# Redesigning a minibinder for GntR

The target was the transcriptional regulator GntR from Enterobacteriaceae.

Target sequence: MIAAMAAEMFSLIPSEVGDALLIRAQALAVAEDKSCELECHAMLISYVNNRYLEKVYQQFLDGYVSYVILHLKKDNQESAQLFAELADVIRQGRRDEIGQVMQRYFLSLAEIMRQHMKDWESAEA

Starting binder: SLELILQLIRDLASEAAEIKNPEFAEPLKSLAKGILQIALEAVSDSPEEDPERKAEIKRRLSRLITEDFSPAEIEEEVDQLIEMVQ

Computed backbone of the complex, before any changes:
């Protein structure tokens, strides 16, 4: 479901955005600042070609995604690799692969959240 | 795209229903409600030719937004909505 939604969101994304995204992914790989990953999302949301899907993406960014990025322990390396893969897929215009990479990204955030809930439950015990 | 939005809401509600701690479940429910509002806007702006079906979908979405449904109740109701738009 996430893959299909992401494919629809970016169905018209220009291939040259992949070049810009790669630069941001490389910066994320070495960044200490947590805002760098949010800047990757800010770039991507500007290319969502459906106003309702843009609003959905914004809802995720304002809450869930920002919470995981800003407040939970998170290694930038996996996200940097996924954004670099996304950049390559965008450069090649392979829409079905765009959705799959985005799905892997959101699953990685979900795993971070799941581990956080597990750690919280252990602390409460 | 309405179907995709509804499927996302269902998945969020399903995940929230499996979370025992309300401190973690409530943010997912709140996110699902925010996206329900977007679905209502999408239906309202739709050039749907069947006004009775459109009105019923809007009524159900409005209830989900305004009433205090549990995550499991949201999931069940959205499943029915998905069938209506297919």
């Amino acid at each position: 479901m996430i893959a299909a939604m992401a494919a629809e969101m970016f169905s018209l994304i220009p291939s040259e955005v992949g070049d810009a995204l790669l630069i941001r992914a490389q910066a994320l790989a070495v960044a200490e600042d947590k805002s760098c990953e949010l800047e990757c999302h800010a770039m991507l949301i500007s290319y969502v070609n459906n106003r309702y899907l843009e609003k959905v993406y914004q809802q995720f960014l304002d809450g869930y995604v920002s919470y995981v990025i800003l407040h939970l322990k998170k290694d930038n390396q996996e996200s940097a690799q996924l954004f670099a893969e996304l950049a390559d897929v965008i450069r090649q215009g392979r829409r079905d692969e765009i959705g799959q990479v985005m799905q892997r990204y959101f699953l990685s955030l979900a795993e971070i959240m799941r581990q956080h809930m597990k750690d919280w439950e252990s602390a409460e015990a | 795209s309405l179907e995709l939005i509804l499927q996302l809401i269902r998945d969020l509600a399903s995940e929230a229903a499996e979370i025992k701690n309300p401190e973690f479940a409530e943010p997912l429910k709140s996110l699902a409600k925010g996206i329900l509002q977007i679905a209502l806007e999408a239906v309202s702006d739709s050039p749907e030719e069947d006004p009775e079906r459109k009105a019923e979908i809007k009524r159900r979405l409005s209830r989900l937004i305004t009433e205090d449904f549990s995550p499991a109740e949201i999931e069940e109701e959205v499943d029915q909505l998905i069938e209506m738009v297919q």

The structures and binding effects described here, however plausible, are computed predictions and were not measured.

## Step 1: F24W/A42P

Grafting F24W/A42P onto the starting binder greatly loosened its predicted grip. In the binder's second helix, Phe24 had rested against the target's His116, Met117 and Trp120, and Ala42 against its Tyr52. The variant could not be placed reliably. Proline may have disrupted the helix, though the bulkier tryptophan could share the blame.

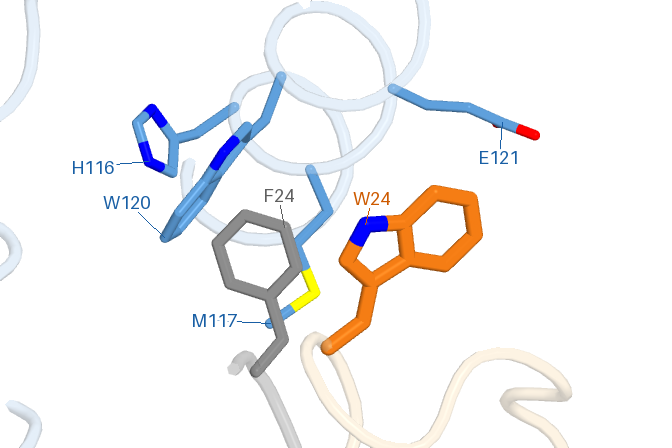
F24W, with the old side chain in gray, the new one in orange, and target residues His116, Met117, Trp120 and Glu121 in blue. Only one of the repeated predictions is pictured each time, with dashes for its possible hydrogen bonds; the discussion ignores those that don't recur across predictions.

## Step 2: I5L

In silico, I5L lowered affinity relative to the parent sequence, the best design so far and still the starting binder. Ile5, in the first helix, had nestled against the target's Leu53 and Val56. Leucine only grazed them, and binder Leu4 lost its contact with target Met5. These isomers are equal in size, so the position of the branch probably mattered.

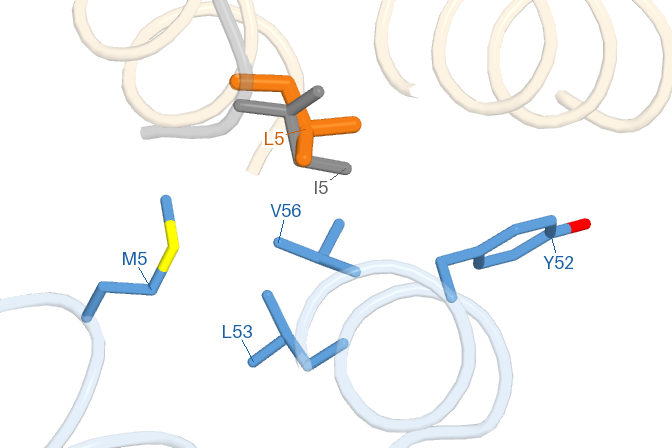
I5L beside target residues Met5, Tyr52, Leu53 and Val56.

## Step 3: Q7F/L31I

For Q7F/L31I, the predicted verdict was an impaired binder. Phe7 met the target's Met1, as glutamine had. In the second helix, Ile31 kept target Phe60 but traded Gln59 for Tyr64, while binder Ile35 picked up Gln59. This reshuffling does not clearly explain the decline.

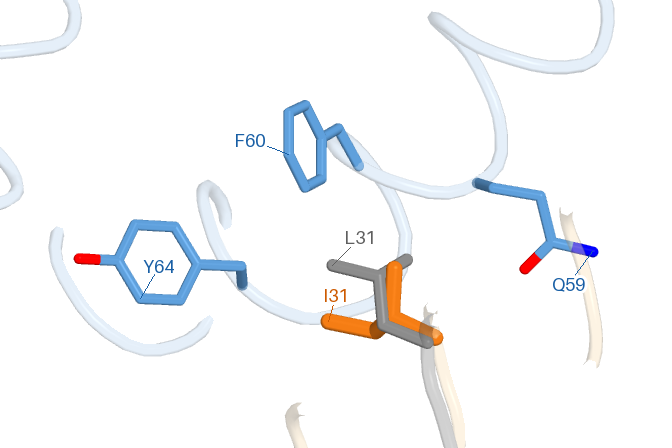
L31I with target residues Gln59, Phe60 and Tyr64.

## Step 4: I38M

The computed effect of I38M on affinity was strongly detrimental. Ile38, in the second helix, had fitted against the target's Tyr52, Lys55 and Val56, and methionine left no trustworthy binding arrangement. A compact, branched side chain may suit that patch better than a long, flexible one.

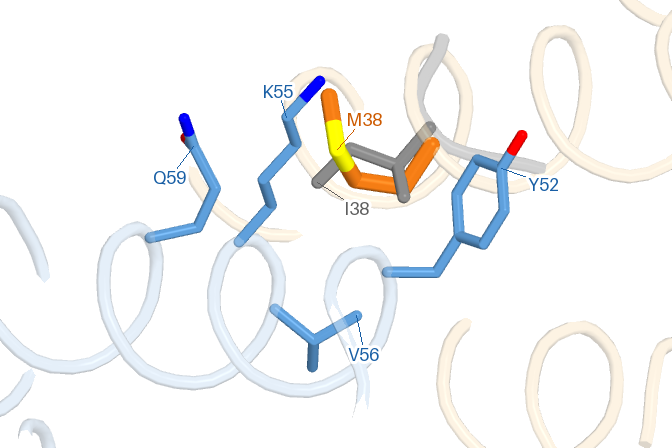
I38M among target residues Tyr52, Lys55, Val56 and Gln59.

## Step 5: L12K/D45N

With L12K/D45N introduced, predicted affinity fell. Lys12 still lay against the target's Phe60, but brought a charge to a hydrophobic contact. Neutral Asn45 kept aspartate's hydrogen bond to target Tyr52, while losing the packing against that ring and the salt bridge to target Arg51. Either substitution could have been costly.

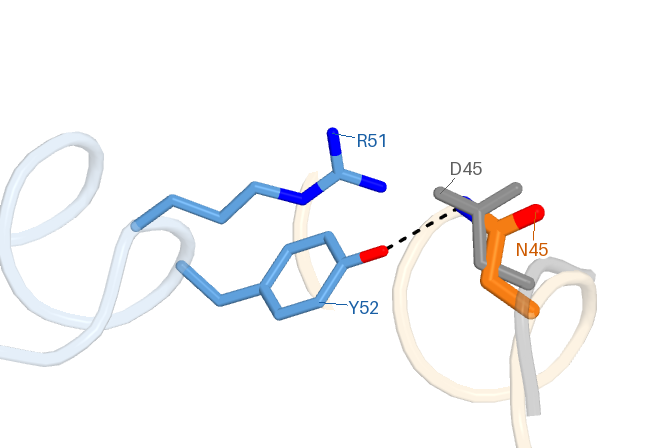
D45N facing target residues Arg51 and Tyr52.

## Step 6: I19M/N21D/E23K/D45E

Versus the parent sequence, I19M/N21D/E23K/D45E was predicted to bind worse. In the binder's loop, Met19 retained the contact with target Met117. Asp21 drew back from target Trp120 as binder Lys23 settled against it. Glu45 preserved the polar links to the target's Arg51 and Tyr52 but lost the ring packing. No single cause stood out.

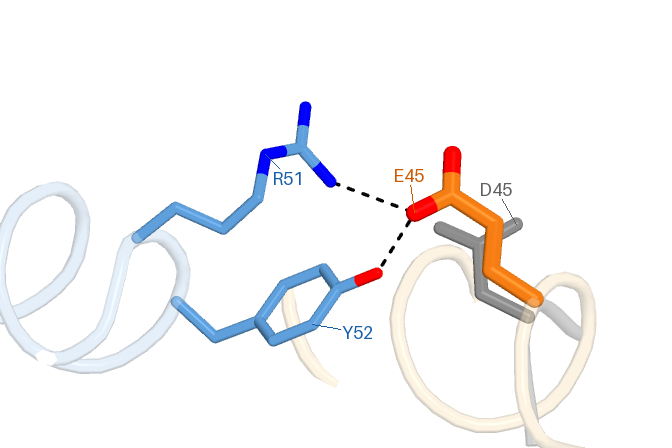
D45E beside target residues Arg51 and Tyr52.

## Step 7: L8Y/D11M

Adding L8Y/D11M to the parent sequence loosened its modelled grip. In the first helix, Tyr8 kept target Met5 and reached Met1 and Val56, while Met11 lay against the target's Met1 and Ile2. However, binder positions 8 and 12 both lost target Phe60, and binder Leu4 lost Met5. The larger side chains may have gained contacts by displacing more useful ones.

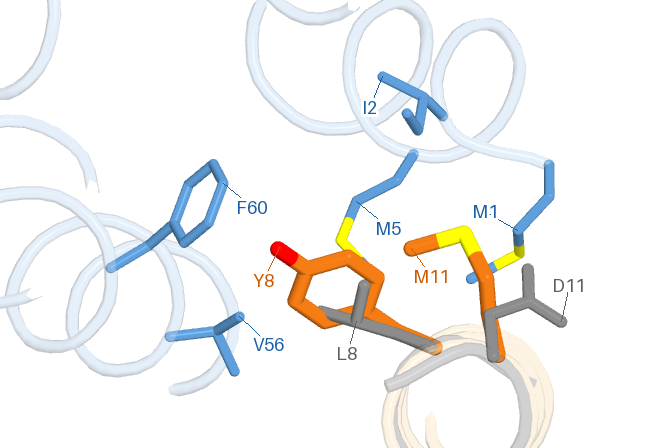
L8Y/D11M with target residues Met1, Ile2, Met5, Val56 and Phe60.

## Step 8: I38W

In silico, the I38W variant's affinity dropped far below that of the parent sequence. With tryptophan replacing the isoleucine that met the target's Tyr52, Lys55 and Val56, no dependable complex emerged. Methionine had fared similarly, suggesting that this site needs a particular shape as well as hydrophobicity.

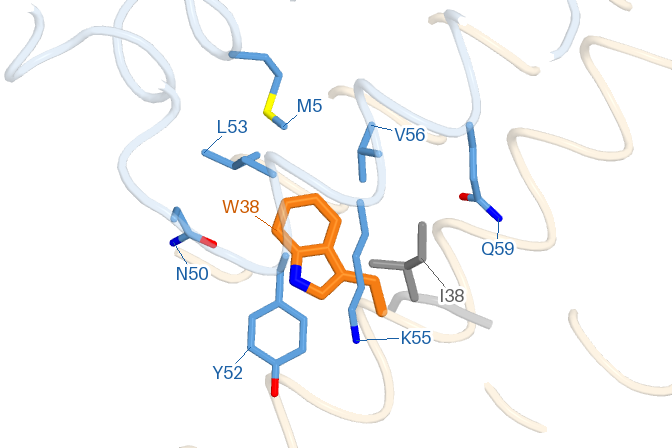
I38W amid target residues including Tyr52, Leu53, Lys55 and Val56.

## Step 9: F24M

The computed verdict on F24M was a weaker binder. Methionine maintained phenylalanine's contacts with the target's Met117 and Trp120 but gave up His116. A flat, rigid ring probably covers this partly aromatic surface better than a flexible chain does.

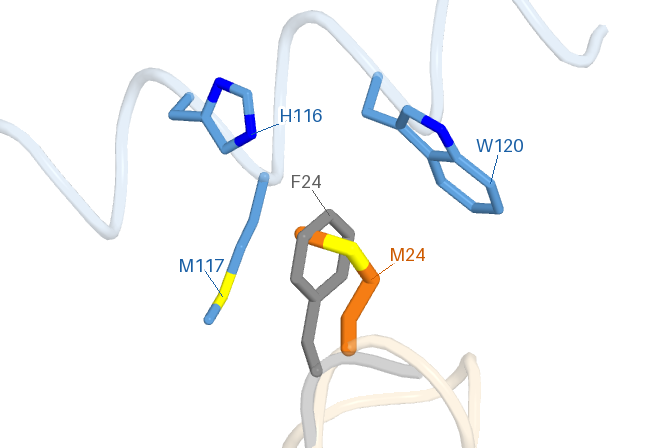
F24M against target residues His116, Met117 and Trp120.

## Step 10: I19Y

The expected effect of I19Y on affinity was detrimental. This loop position leaned on target Met117 both before and after, so the larger ring found no new partner. The contacts alone do not account for the loss.

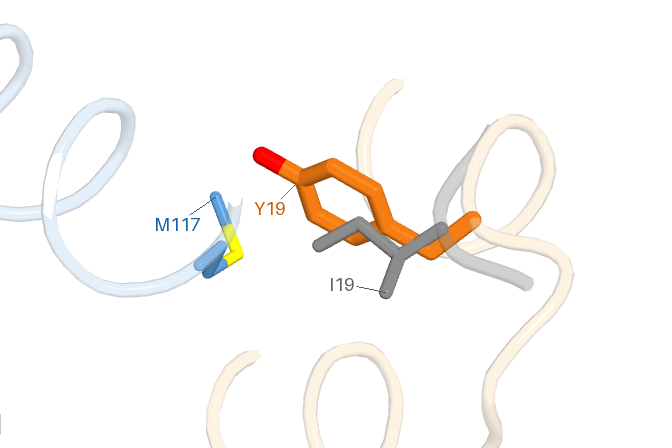
I19Y next to target residue Met117.

## Step 11: I5V/E23W

With I5V/E23W in place, modelled affinity fell sharply. The shorter Val5 lost target Val56 and only skimmed Leu53, and binder Leu4 again parted from target Met5. Trp23 merely exchanged a faint contact with target Trp120 for one with Tyr67. The pattern at position 5 resembled I5L, hinting that isoleucine helped seat the first helix, although Trp23 may have added to the damage.

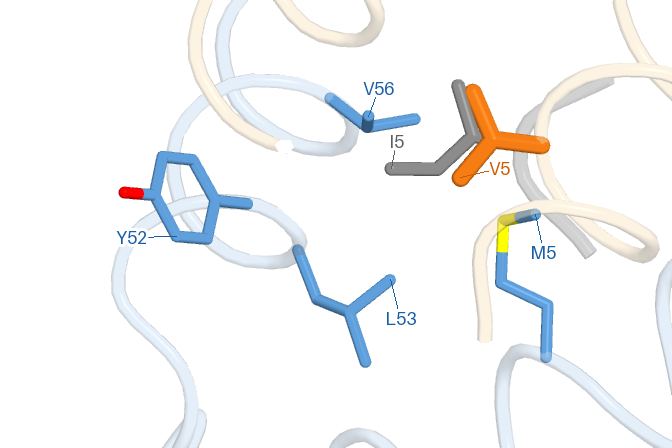
I5V near target residues Met5, Tyr52, Leu53 and Val56.

## Step 12: S1Y/L8M

Compared with the parent sequence, S1Y/L8M was predicted to bind far worse. At the binder's tip, Ser1 had brushed target Asn50, whereas Tyr1 rested on Tyr52. Met8 kept the target's Met5 and Phe60 and added Met1, and binder Ile35 gained target Gln59. These gains leave the large decline unexplained: extra contact need not mean a better fit.

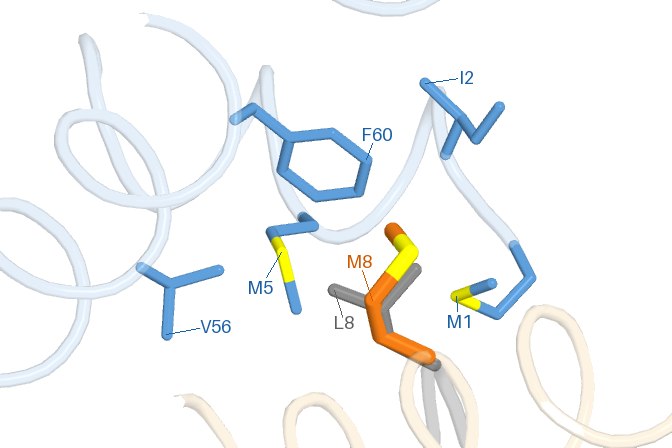
L8M with target residues Met1, Ile2, Met5, Val56 and Phe60.

## Step 13: N21D

Grafting N21D onto the parent sequence left its predicted grip about the same. The loop's Asn21 had lain against target Trp120, and aspartate formed a hydrogen bond to it instead, apparently an even trade. The substitution was not kept, so the starting binder remained the parent sequence.

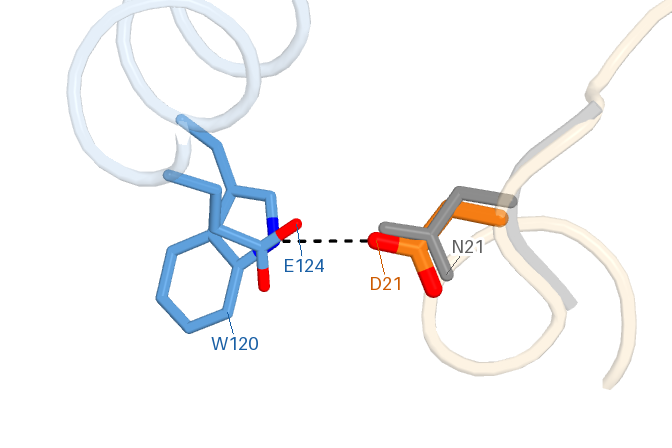
N21D beside target residues Trp120 and Glu124.

## Step 14: D11E/G34S

In silico, the D11E/G34S variant's affinity improved over the parent sequence. Asp11 in the first helix had scarcely reached target Met1, and Gly34 in the second had scarcely reached target Gln59. Both longer replacements packed against those partners.

A little extra reach may have closed gaps, and both new residues are also generally more comfortable in helices than the old ones. Neither could be credited alone, and both were carried forward.

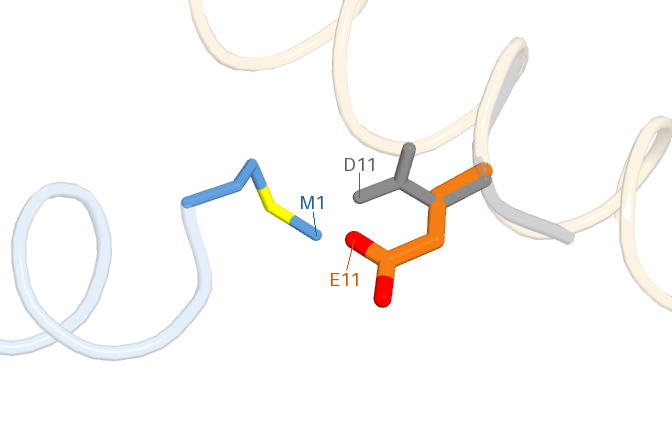
D11E next to target residue Met1.

## Step 15: D45E

For D45E on the new parent sequence, the predicted verdict was an equivalent binder, and it was not adopted. Glutamate reproduced aspartate's salt bridge to target Arg51, along with its hydrogen bond and packing with Tyr52. Charge seems to matter more than length here. With N21D also neutral alone, the decline in step 6 may have come from I19M, E23K or the combination.

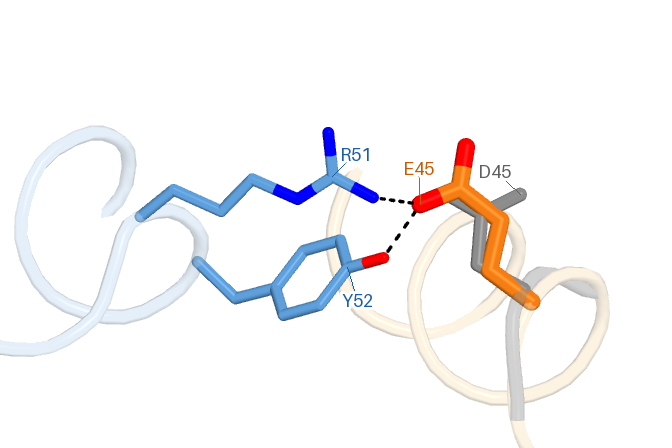
D45E facing target residues Arg51 and Tyr52.

## Step 16: L4Y/I5L/L8F/I38K

The modelled effect of L4Y/I5L/L8F/I38K on affinity was severely detrimental. Binder Leu4 had contacted the target's Ala4, Met5 and Glu8, Ile5 its Leu53, and Leu8 its Met1, Met5 and Phe60. The variant had no credible bound structure to compare.

Losing Ile38 is a natural suspect given the earlier replacements, especially as lysine would bring a positive charge near target Lys55. Still, I5L had hurt alone, and the new rings may have crowded the first helix.

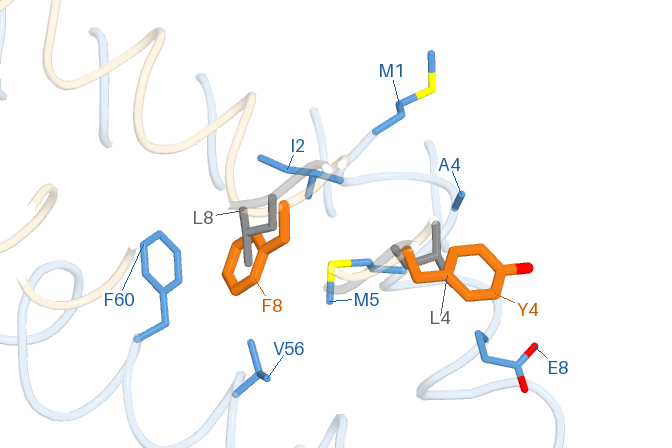
L8F and L4Y among target residues including Met1, Ala4, Met5, Glu8 and Phe60.

## Step 17: L8G

With L8G introduced, predicted affinity rose. Glycine surrendered leucine's packing against the target's Met1, Met5 and Phe60, leaving only glancing contacts with Ile2 and Met5. Elsewhere, binder Glu11 shifted from target Met1 to Ile2, and binder Leu28 gained target Tyr64.

Glycine usually destabilizes a helix, but removing bulk here may have let the surrounding surfaces settle together. That would fit the poor showing of tyrosine, methionine and phenylalanine at this position, though each came with other substitutions. L8G joined the parent sequence.

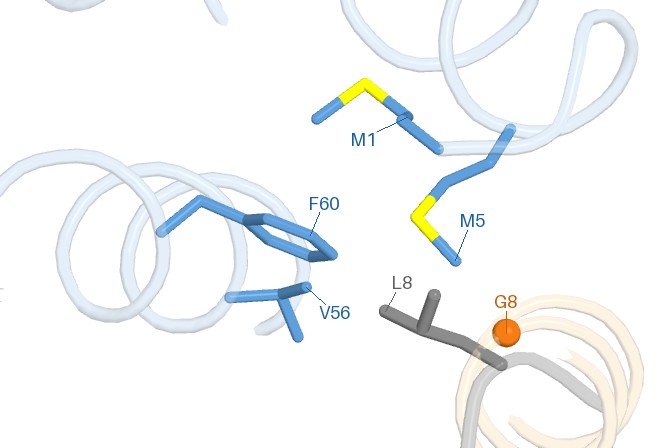
L8G with target residues Met1, Met5, Val56 and Phe60.

## Step 18: I9A/E15I/L31R/A42Y

Versus the parent sequence, I9A/E15I/L31R/A42Y was predicted to bind better. Leu31 had rested on the target's Gln59 and Phe60. Arg31 instead hydrogen-bonded to Gln59, lay along target Asp62 and Gly63, and formed a salt bridge with Asp62. Arginine suits such a spot because its long stem can pack while its charged tip reaches polar partners.

Ile15 put a hydrophobic side chain against target Tyr64, which glutamate had only brushed. Tyr42 kept alanine's contact with target Tyr52, and position 9 had no consistent partner before or after. Binder Ile5 moved from the target's Leu53 and Val56 to Tyr52, while Glu11 returned from target Ile2 to Met1, adding a hydrogen bond to its backbone. Arg31 and Ile15 are plausible contributors, but neither was tested alone. All four substitutions were carried forward.

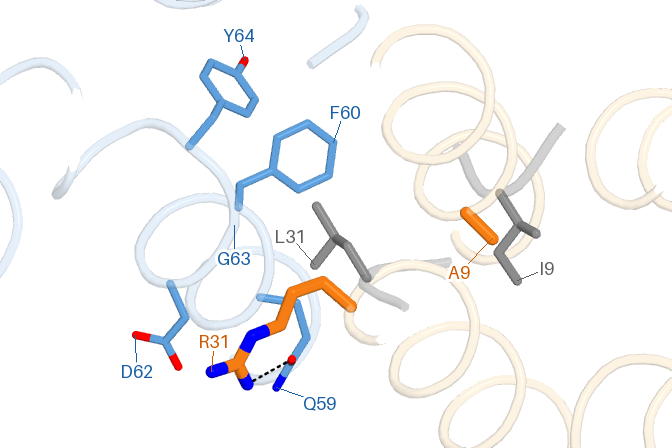
L31R and I9A, shown with target residues Gln59, Phe60, Asp62, Gly63 and Tyr64.

## Step 19: E11R/I19F/L28V/S34D

Building E11R/I19F/L28V/S34D into the parent sequence weakened its computed grip. Arg11 kept target Phe60 but lost Met1 and placed a positive charge near target Arg114. The shorter Val28 hardly reached the target's Gly63 and Tyr64, where leucine had packed. Phe19 added target Met113 to its Met117 contact, and Asp34 stayed against target Gln59.

The salt bridge from binder Arg31 to target Asp62 also vanished, as did the backbone hydrogen bond from binder Lys20 to target Glu121. Repulsion and lost contacts probably outweighed the added packing, and the substitutions were dropped.

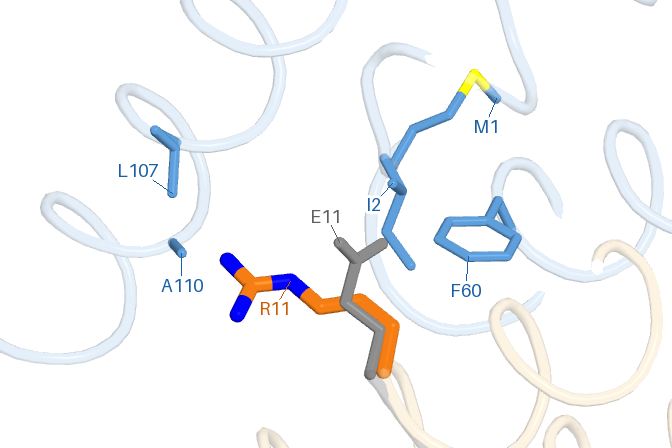
E11R among target residues Met1, Ile2, Phe60, Leu107 and Ala110.

## What GntR wants from a binder

The best design came from step 18. It carried L8G/I9A/D11E/E15I/L31R/G34S/A42Y and was predicted to bind far better than the starting binder, with a confidently modelled interface.

Final binder: SLELILQGARELASIAAEIKNPEFAEPLKSRAKSILQIALEYVSDSPEEDPERKAEIKRRLSRLITEDFSPAEIEEEVDQLIEMVQ

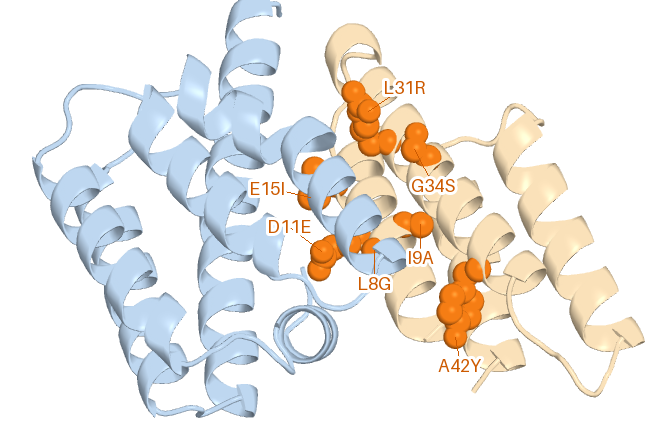
The final complex, with the target in pale blue, the binder in pale orange, and side chains that differ from the start as orange spheres.

The predictions favor a closely fitted hydrophobic center, with binder Leu12, Ile15, Leu28, Ile35 and Ile38 covering the target's Tyr52, Val56, Phe60 and Tyr64. Single substitutions most strongly support isoleucine at binder position 38. They also favor isoleucine at 5, and Ile19 and Phe24 against target Met117. At position 8, they prefer glycine to leucine.

Around that center, they favor complementary polar groups. Either acid at binder position 45 can engage the target's Arg51 and Tyr52. The improved combinations placed Arg31 by target Asp62, Ser34 by target Gln59 and Glu11 by target Met1. Binder Glu18 and Glu41 supplied further salt bridges, to the target's Arg114 and to its Arg51 and Lys55 respectively, but were never varied.

The clearest thing to avoid is a longer or bulkier side chain at binder position 38. With less certainty, because these substitutions came in groups, the predictions also discourage bulk at 8, positive charge at 11 or 12, a shorter side chain at 28, proline at 42 and loss of the negative charge at 45.